# A minibinder against a Micromonosporaceae M23 peptidase

The starting design was a helical, 67-residue minibinder set against Peptidase M23 from Micromonosporaceae.

Target sequence: MAPTERQLAAGIADVLKRTPGSRQIGPAEIELAPGLIMQLPPANGGARVAEADPPCPSLYMCAYAHRQYTNPSLNFTVCGREWNLGNYAYPGGGVWNDKISSINNNQSSGTWSYFYDHVGNNNWDRILSVAAGTRRANLALDAAESGGGNANDRIDGVHVCGPVPSPWKPNWP

Starting binder: SAAEEAKALLAEVFGRPPESFTLGELISFYRAMREQGVRVPIDPERLERLRAALDRFMEERERRRAQ

Backbone model:
């Protein structure tokens, strides 16, 4: 469902208010921090996207709140960084913890990005690994790499273009 | 083994040592292949071998979980 212009503006205003240092950089885009852009759904029933490739700019790693690469999304523009999703406002309330349902990794060829569930006391379990040049349309179909269950709505941390630094150590080889 | 063969083939594709790949990375790439979500250019012969190795790896994993 495409938002109205009023709904989009309200979502942007909410995120800007709750995220000091963020700034709007396009009609439906907010720079949350250097290297991290949030894309909101465009207003007024945006045109059908091309089915050949889901919307993710070249050299970005894109993580979407909804299945089938559906915005809002977090677009990571810089290789080699780690991110705590709990630091970033989600449109309409809350934070980006436990929101991600699909991924399109268009980052630098040869790299992989890694996704973590925070299981308390600063322990982060690696639950999903995604190669650049690949995508995952519905994380409910992906068994978690650790801790059982699937990877949907569980991601709390992201390492873009690994390797994974301590204390993000995976629970299994 | 199937896992070792899959790691060797992924090593050629991604330019990483085969021992650097985790089992999770094997499973993830298998899933991407099944969803037709791979854009990485891979030689067709290598892709066929990789698919076969990952299929066997996943079959062995399924069998262990049935115990």
């Amino acid at each position: 469902m495409a938002p109205t212009e009023r709904q989009l503006a309200a979502g942007i205003a909410d995120v800007l208010k709750r995220t000091p240092g963020s700034r709007q950089i396009g009609p439906a885009e907010i720079e949350l921090a250097p290297g991290l852009i949030m894309q909101l759904p465009p207003a007024n029933g945006g045109a059908r996207v091309a089915e050949a490739d889901p919307p993710c700019p070249s050299l970005y790693m894109c993580a979407y709140a909804h299945r089938q690469y559906t915005n809002p999304s977090l677009n990571f523009t810089v290789c080699g960084r780690e991110w705590n999703l709990g630091n970033y406002a989600y449109p309409g309330g809350g934070v980006w913890n436990d929101k991600i349902s699909s991924i399109n990794n268009n980052q630098s060829s040869g790299t992989w990005s890694y996704f973590y569930d925070h299981v308390g006391n600063n322990n982060w379990d690696r639950i999903l690994s995604v190669a650049a040049g690949t995508r995952r349309a519905n994380l409910a179909l992906d068994a978690a790499e650790s801790g059982g269950g699937n990877a949907n709505d569980r991601i709390d941390g992201v390492h873009v273009c690994g390797p994974v630094p301590s204390p993000w150590k995976p629970n299994w080889p | 083994s199937a896992a070792e063969e899959a790691k060797a083939l992924l090593a050629e594709v991604f330019g990483r040592p085969p021992e650097s790949f985790t089992l999770g990375e094997l499973i993830s790439f298998y899933r991407a292949m099944r969803e037709q979500g791979v854009r990485v250019p891979i030689d067709p012969e290598r892709l066929e071998r990789l698919r076969a190795a990952l299929d066997r790896f996943m079959e062995e994993r399924e069998r262990r979980r049935a115990q």

All structures and interface effects described here were computed, not measured.

The binder's Phe14, Phe21, Glu25 and Phe29 gathered around target Trp112, with Glu25 also hydrogen bonding to target Tyr114. Further along helix 2, Ala32 rested on target Thr134, while Arg31 and Glu35 formed salt bridges with target Asp142 and Arg136, respectively. The following binder loop, Gln36 to Val40, ran beside target Gly133, Thr134 and Arg135. Each variant was made from, and compared with, the best design so far, called the baseline.

## The end of helix 2 and the adjoining loop

The first substitution, Val38→Leu, was predicted to be strongly destabilizing for binding. Valine had rested against target Thr134, and the leucine variant could not be placed reliably on the target. The longer side chain may have fitted poorly so close to the target's surface.

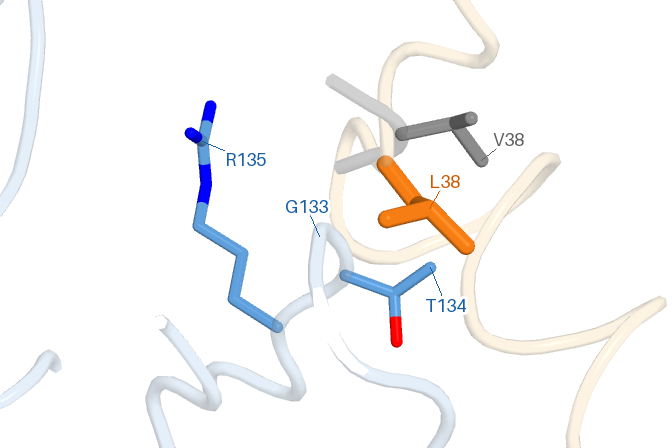
Val38→Leu overlaid on the baseline, with the old side chain gray, the new one orange, and target Gly133, Thr134 and Arg135 blue. The close-ups each come from a single predicted structure, whose polar contacts are dashed; the description keeps to bonds found in a majority of the models.

The outcome of Gln36→Gly with Arg39→Lys was a more stable predicted complex, and both were carried into the new baseline. Arg39 had hydrogen bonded to target Asn104, Asn105 and Asn106, but lay near the target's like-charged Arg135. Lysine traded these contacts for a salt bridge with target Asp53 and kept the backbone hydrogen bond to target Gly133. Binder positions 36 and 37 lost their backbone bonds to Arg135, while Phe29 gained contact with target Ala131. Better charge pairing is a plausible reason, though neither substitution was tested alone.

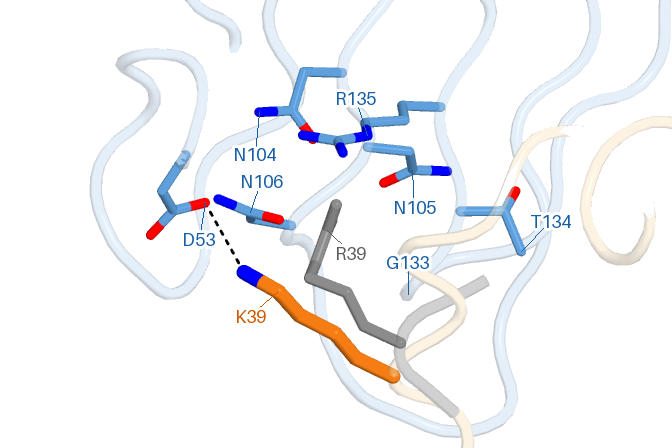
Arg39→Lys with target Asp53, Asn104 to Asn106, and Gly133 to Arg135.

Here Glu35→Lys with Gly36→Ser sharply lowered predicted binding. Glu35 had paired with target Arg136 and bonded to the backbone of target Ala137, whereas Gly36 only grazed target Arg135. No dependable bound arrangement emerged. A lysine facing Arg136 would turn attraction into repulsion, although serine may also have restricted the loop.

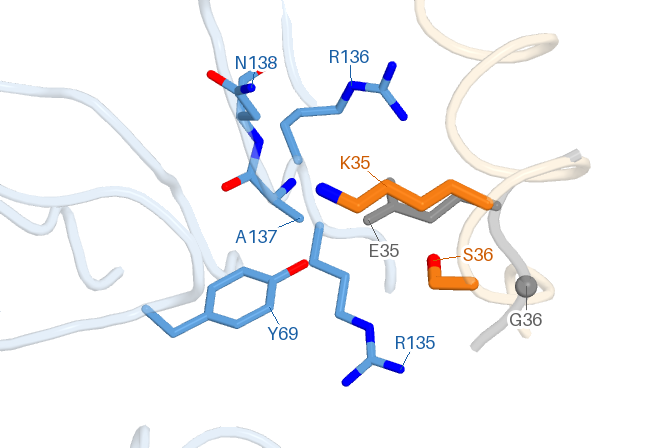
Glu35→Lys and Gly36→Ser overlaid on the baseline near target Arg135, Arg136 and Ala137.

## Around target Trp112, Tyr114 and Thr134

For Phe21→Trp with Val38→Gln, the computed verdict was a severe loss of binding. Phe21 had leaned on target Trp112 and Val38 on target Thr134, and the variant's position on the target was uncertain. A bulkier ring at one contact and a polar amide at the other could each have spoiled the fit.

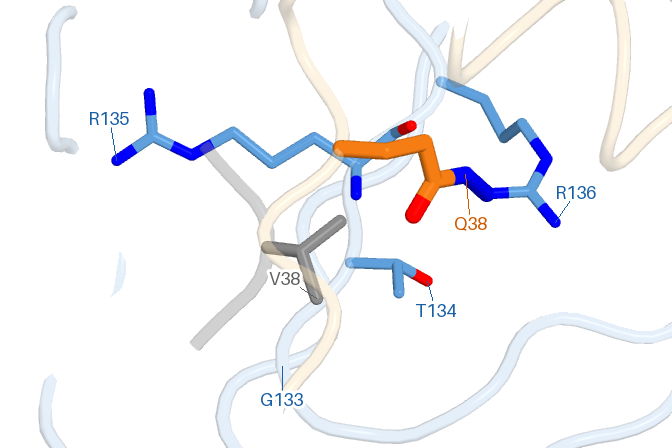
Val38→Gln beside target Gly133, Thr134, Arg135 and Arg136.

Combining Phe14→Arg with Phe21→Leu greatly destabilized the modelled complex. Phe14, in helix 1, had covered target Gly110, Trp112 and Ala131, with Phe21 also meeting Trp112. The variant found no convincing place to sit. Exchanging two aromatic rings for a charged chain and a smaller aliphatic one probably undid the packing around the tryptophan.

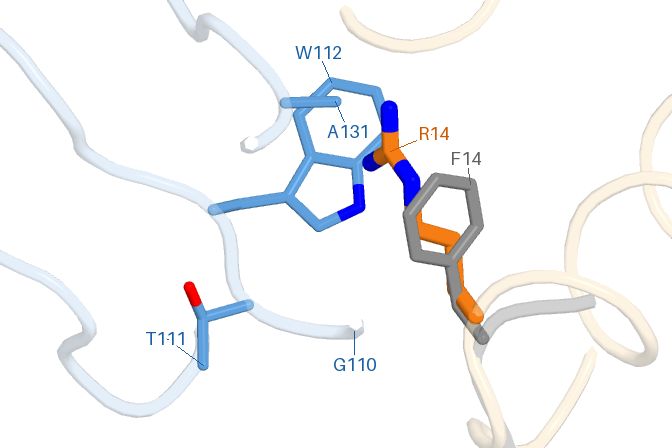
Phe14→Arg overlaid on the baseline near target Gly110, Trp112 and Ala131.

Phe29→Asn with Lys39→Tyr lowered expected binding by a wide margin. Phe29 had spanned target Trp112, Ala131 and Thr134, a surface that a small polar asparagine would cover poorly. Tyrosine, in turn, lacks the charge that had paired Lys39 with target Asp53. The new complex was too uncertain to show which mattered more.

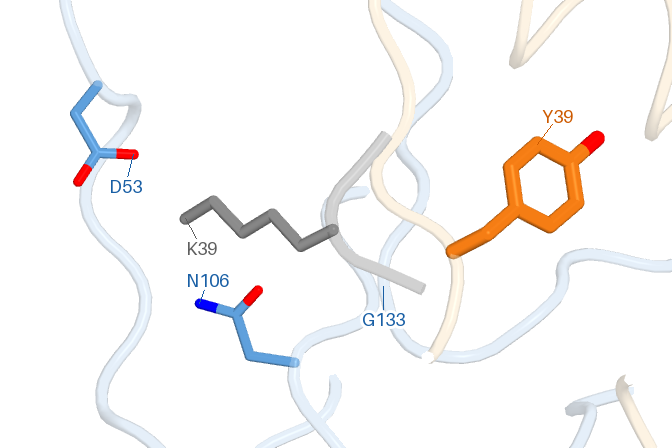
Lys39→Tyr overlaid on the baseline near target Asp53, Asn106 and Gly133.

The variant carrying Glu25→Arg and Ala32→Gln was predicted to be highly destabilizing for binding. Glu25 had lain across target Trp112 and Tyr114, hydrogen bonding to the latter, and Ala32 had met target Thr134. No trustworthy new contacts could be read. Arginine's side chain cannot accept a hydrogen bond as glutamate's does, and glutamine may have been too large for the alanine site.

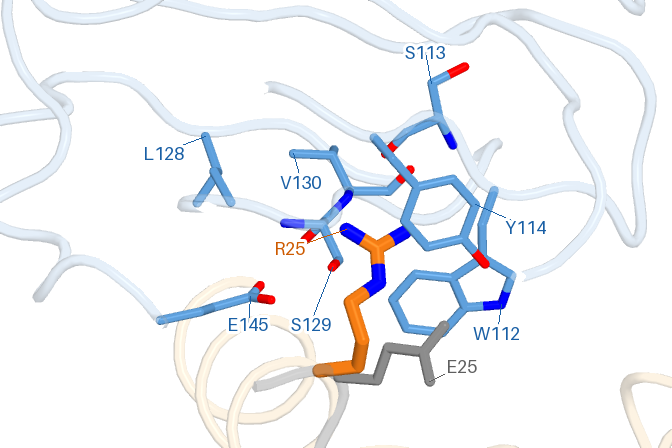
Glu25→Arg overlaid on the baseline near target Trp112, Tyr114, Ser129 and Glu145.

The outcome of Arg16→His with Glu35→Lys was a far less stable computed complex. In the baseline, the binder's loop residue Arg16 hydrogen bonded to target Tyr114, and Glu35 paired with target Arg136. The variant had no well-defined binding mode. Both variants containing Lys35 fared badly, which casts suspicion on the charge reversal, but the shorter histidine may also have missed Tyr114.

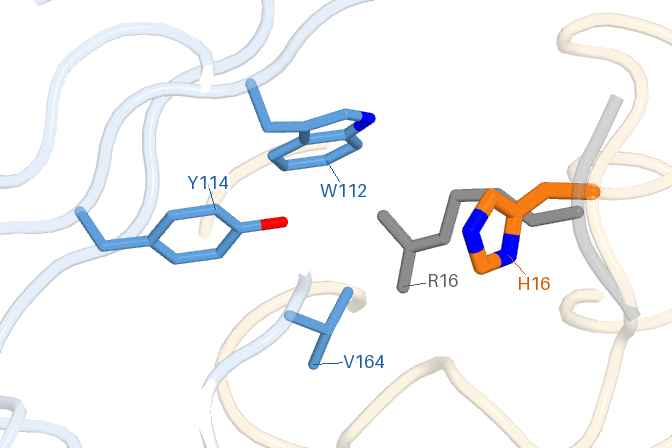
Arg16→His overlaid on the baseline near target Trp112, Tyr114 and Val164.

## The helices and neighbouring loop

Here Arg61→Tyr steeply lowered predicted binding. Neither residue at this helix 3 position made lasting contact with the target, yet binder Phe29 lost its packing against target Trp112 and Ala131. An indirect shift of the helices is possible, but no contact at position 61 explains the result.

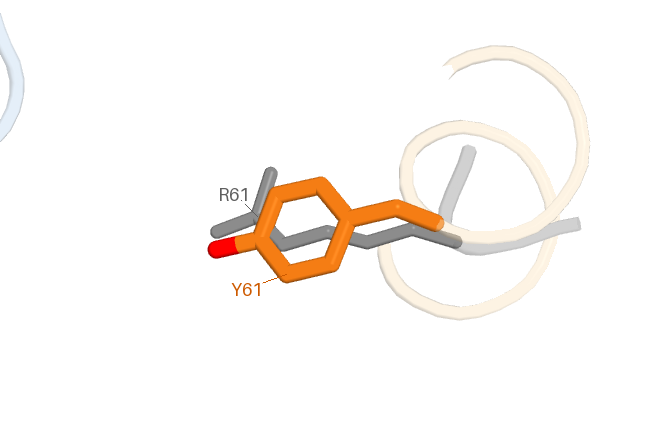
Arg61→Tyr, with no target residue near enough to draw.

The predicted verdict on Ala32→Tyr was much weaker binding. Alanine's methyl group had sat directly against target Thr134, and with tyrosine the binder could not be seated with confidence. The large ring probably left helix 2 too little room to approach.

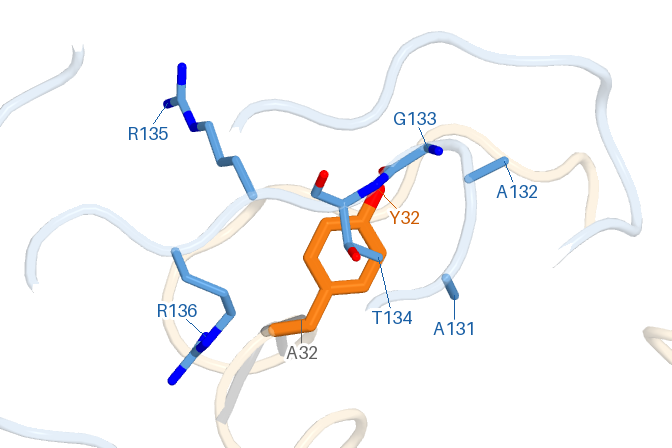
Ala32→Tyr overlaid on the baseline beside target Ala131 to Arg136.

Pairing Phe14→Leu with Lys39→Arg strongly destabilized the predicted complex. Leucine removed the ring that had met target Gly110, Trp112 and Ala131, while the return to arginine replaced the lysine paired with target Asp53. The resulting arrangement was unreliable. Reduced packing, renewed repulsion from target Arg135, or both could have been responsible.

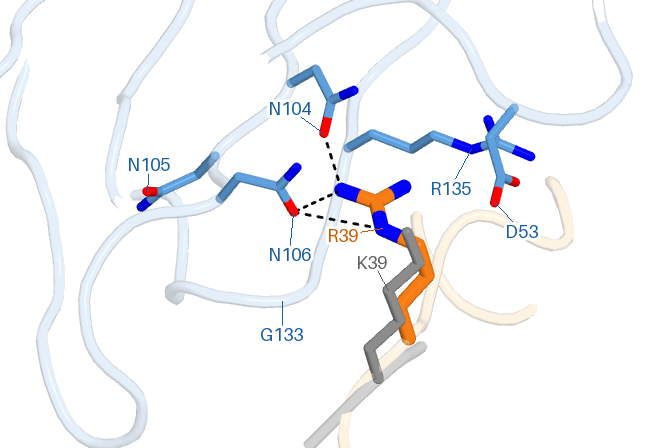
Lys39→Arg with target Asp53, Asn104 to Asn106, Gly133 and Arg135.

Here Ala32→Asn greatly lowered modelled binding. Alanine's contact with target Thr134 gave way to a complex with no settled geometry. Since even this modest enlargement fared badly, as had glutamine and tyrosine, the site seemed to need a very small side chain, perhaps also a nonpolar one.

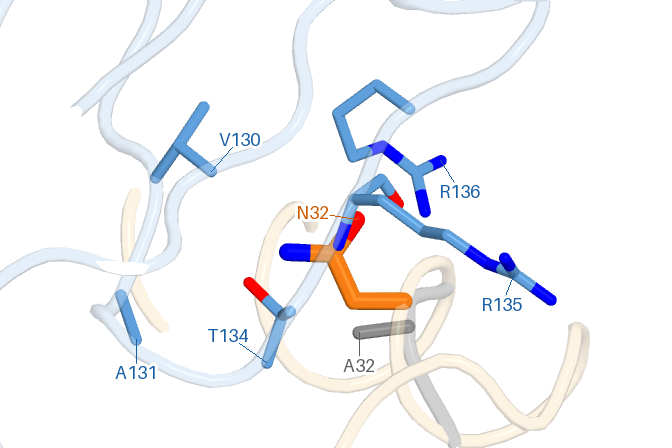
Ala32→Asn overlaid on the baseline near target Val130, Ala131 and Thr134.

The substitution Leu23→Glu was predicted to be stabilizing for binding, and this variant became the baseline. Neither side chain at this helix 2 position touched the target consistently, so the contacts do not explain the gain. Glutamate near the start of a helix can complement the helix dipole, which may have helped the binder hold its shape.

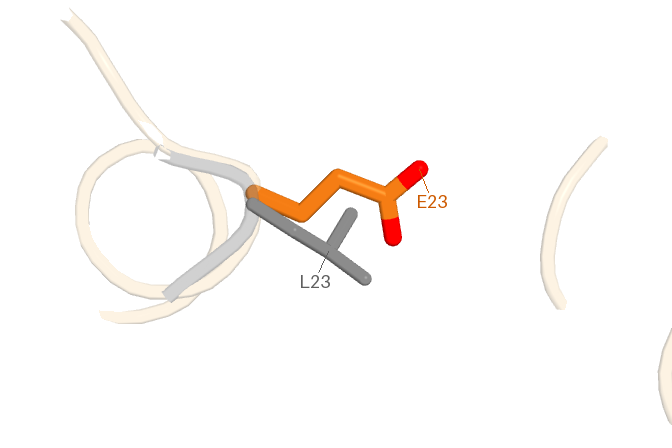
Leu23→Glu, with no target residue within drawing distance.

## Along target Gly133, Asp142 and Arg126

The outcome of Val40→Gln was a much less stable modelled complex. Valine had rested on target Gly133. Glutamine instead hydrogen bonded to target Ser109 and, through its backbone, to Gly133. Binder Gly37 and Lys39 gained bonds to target Arg135 and Asn104, respectively, while Val38 left target Thr134. The added hydrogen bonds apparently did not repay the lost nonpolar packing, perhaps because polar groups must shed water to form them.

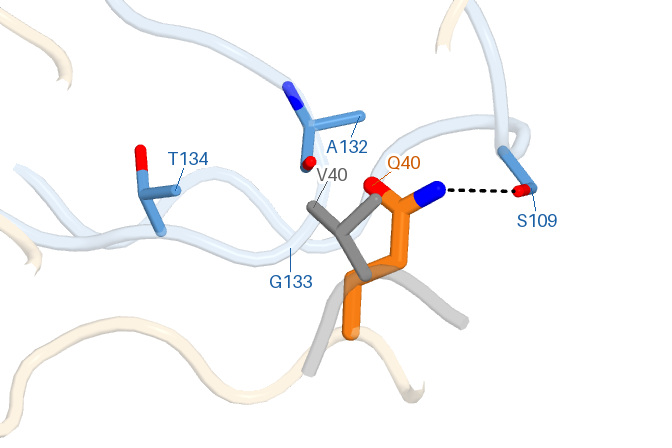
Val40→Gln with target Ser109, Ala132, Gly133 and Thr134.

Here Arg31→Val lowered predicted binding. Arginine had formed a salt bridge with target Asp142, whereas valine only brushed target Arg136, Leu141 and Asp142. Binder Ser28 gained hydrogen bonds to Arg136, but Glu35 lost its salt bridge there and lay near the like-charged Asp142. Binder Phe29 and Val38 also lost packing against target Ala131 and Thr134, respectively. Arg31 probably helped balance this cluster of charges.

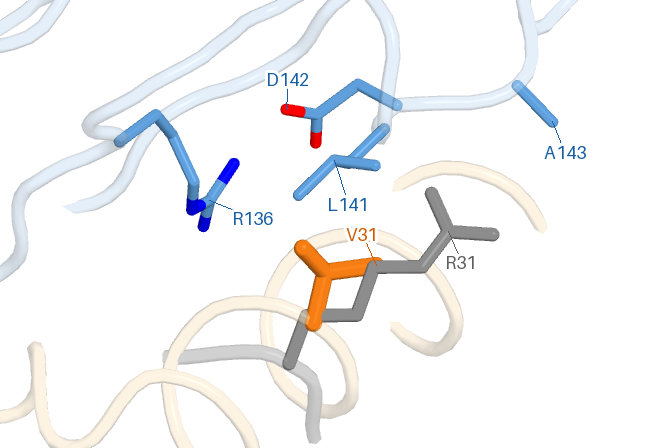
Arg31→Val with target Arg136, Leu141, Asp142 and Ala143.

For Gly37→Tyr, the computed verdict was roughly neutral for binding, and the baseline was kept. Glycine had scarcely reached target Gly133 and Arg135, while tyrosine lay against target Thr134 and Arg135. Binder Ser28 gained contacts with target Ser129 and Arg136. However, binder Phe29 and Val38 came off Thr134, and Glu35 lost its salt bridge to Arg136, so gains and losses seemed to cancel.

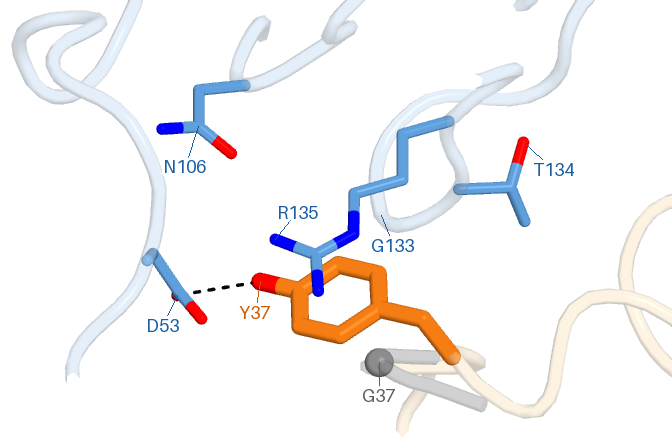
Gly37→Tyr with target Asp53, Asn106, Gly133, Thr134 and Arg135.

Thr22→Ser left the predicted stability of the complex about unchanged and was not carried forward. Both side chains hydrogen bonded to target Arg126, suggesting that the shared hydroxyl sufficed in this loop and threonine's methyl group added little.

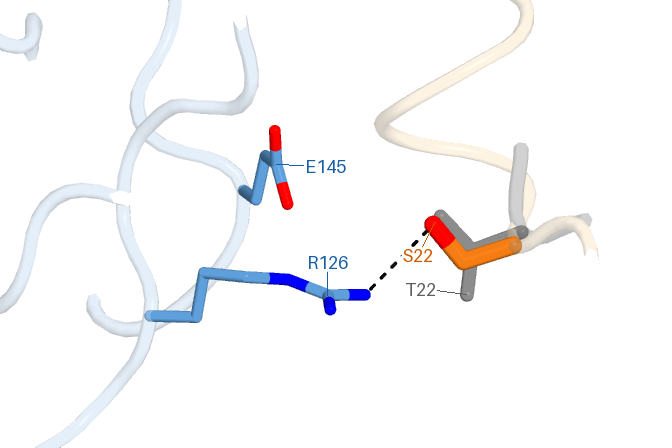
Thr22→Ser with target Arg126 and Glu145.

## The interface as a whole

The best design carried Leu23→Glu, Gln36→Gly and Arg39→Lys. It was predicted to bind far better than the starting design, with a confidently modelled interface.

Final binder: SAAEEAKALLAEVFGRPPESFTEGELISFYRAMREGGVKVPIDPERLERLRAALDRFMEERERRRAQ

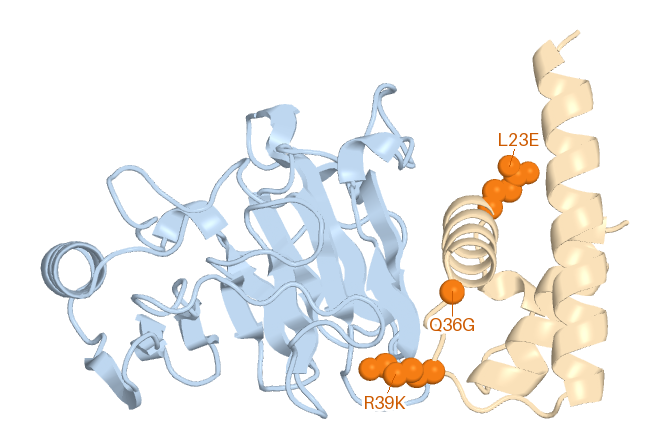
The final complex, with the target pale blue, the binder pale orange and the side chains that differ from the start as orange spheres.

The predictions favored keeping phenylalanines at binder positions 14, 21 and 29 around target Trp112, with Arg16 and Glu25 bonding to target Tyr114, although these were only ever changed alongside another substitution. Against target Gly133 and Thr134 they favored compact nonpolar side chains: alanine at 32 and valines at 38 and 40, each supported by single substitutions.

Around that core, they favored Arg31 opposite target Asp142, glutamate at 35 opposite target Arg136, and a small hydroxyl side chain at 22 for target Arg126. Lys39 was favored together with Gly36. In the final model it bonded to target Asn106 and the Gly133 backbone, so its earlier salt bridge to target Asp53 may be dispensable. Glutamate was preferred to leucine at 23 despite making no steady contact.

The predictions argued against enlarging Ala32 or Val38, trading Val40's packing for polar bonds, and probably placing a positive charge at 35. They also warned against assuming that positions away from the interface, such as Arg61, are free to change.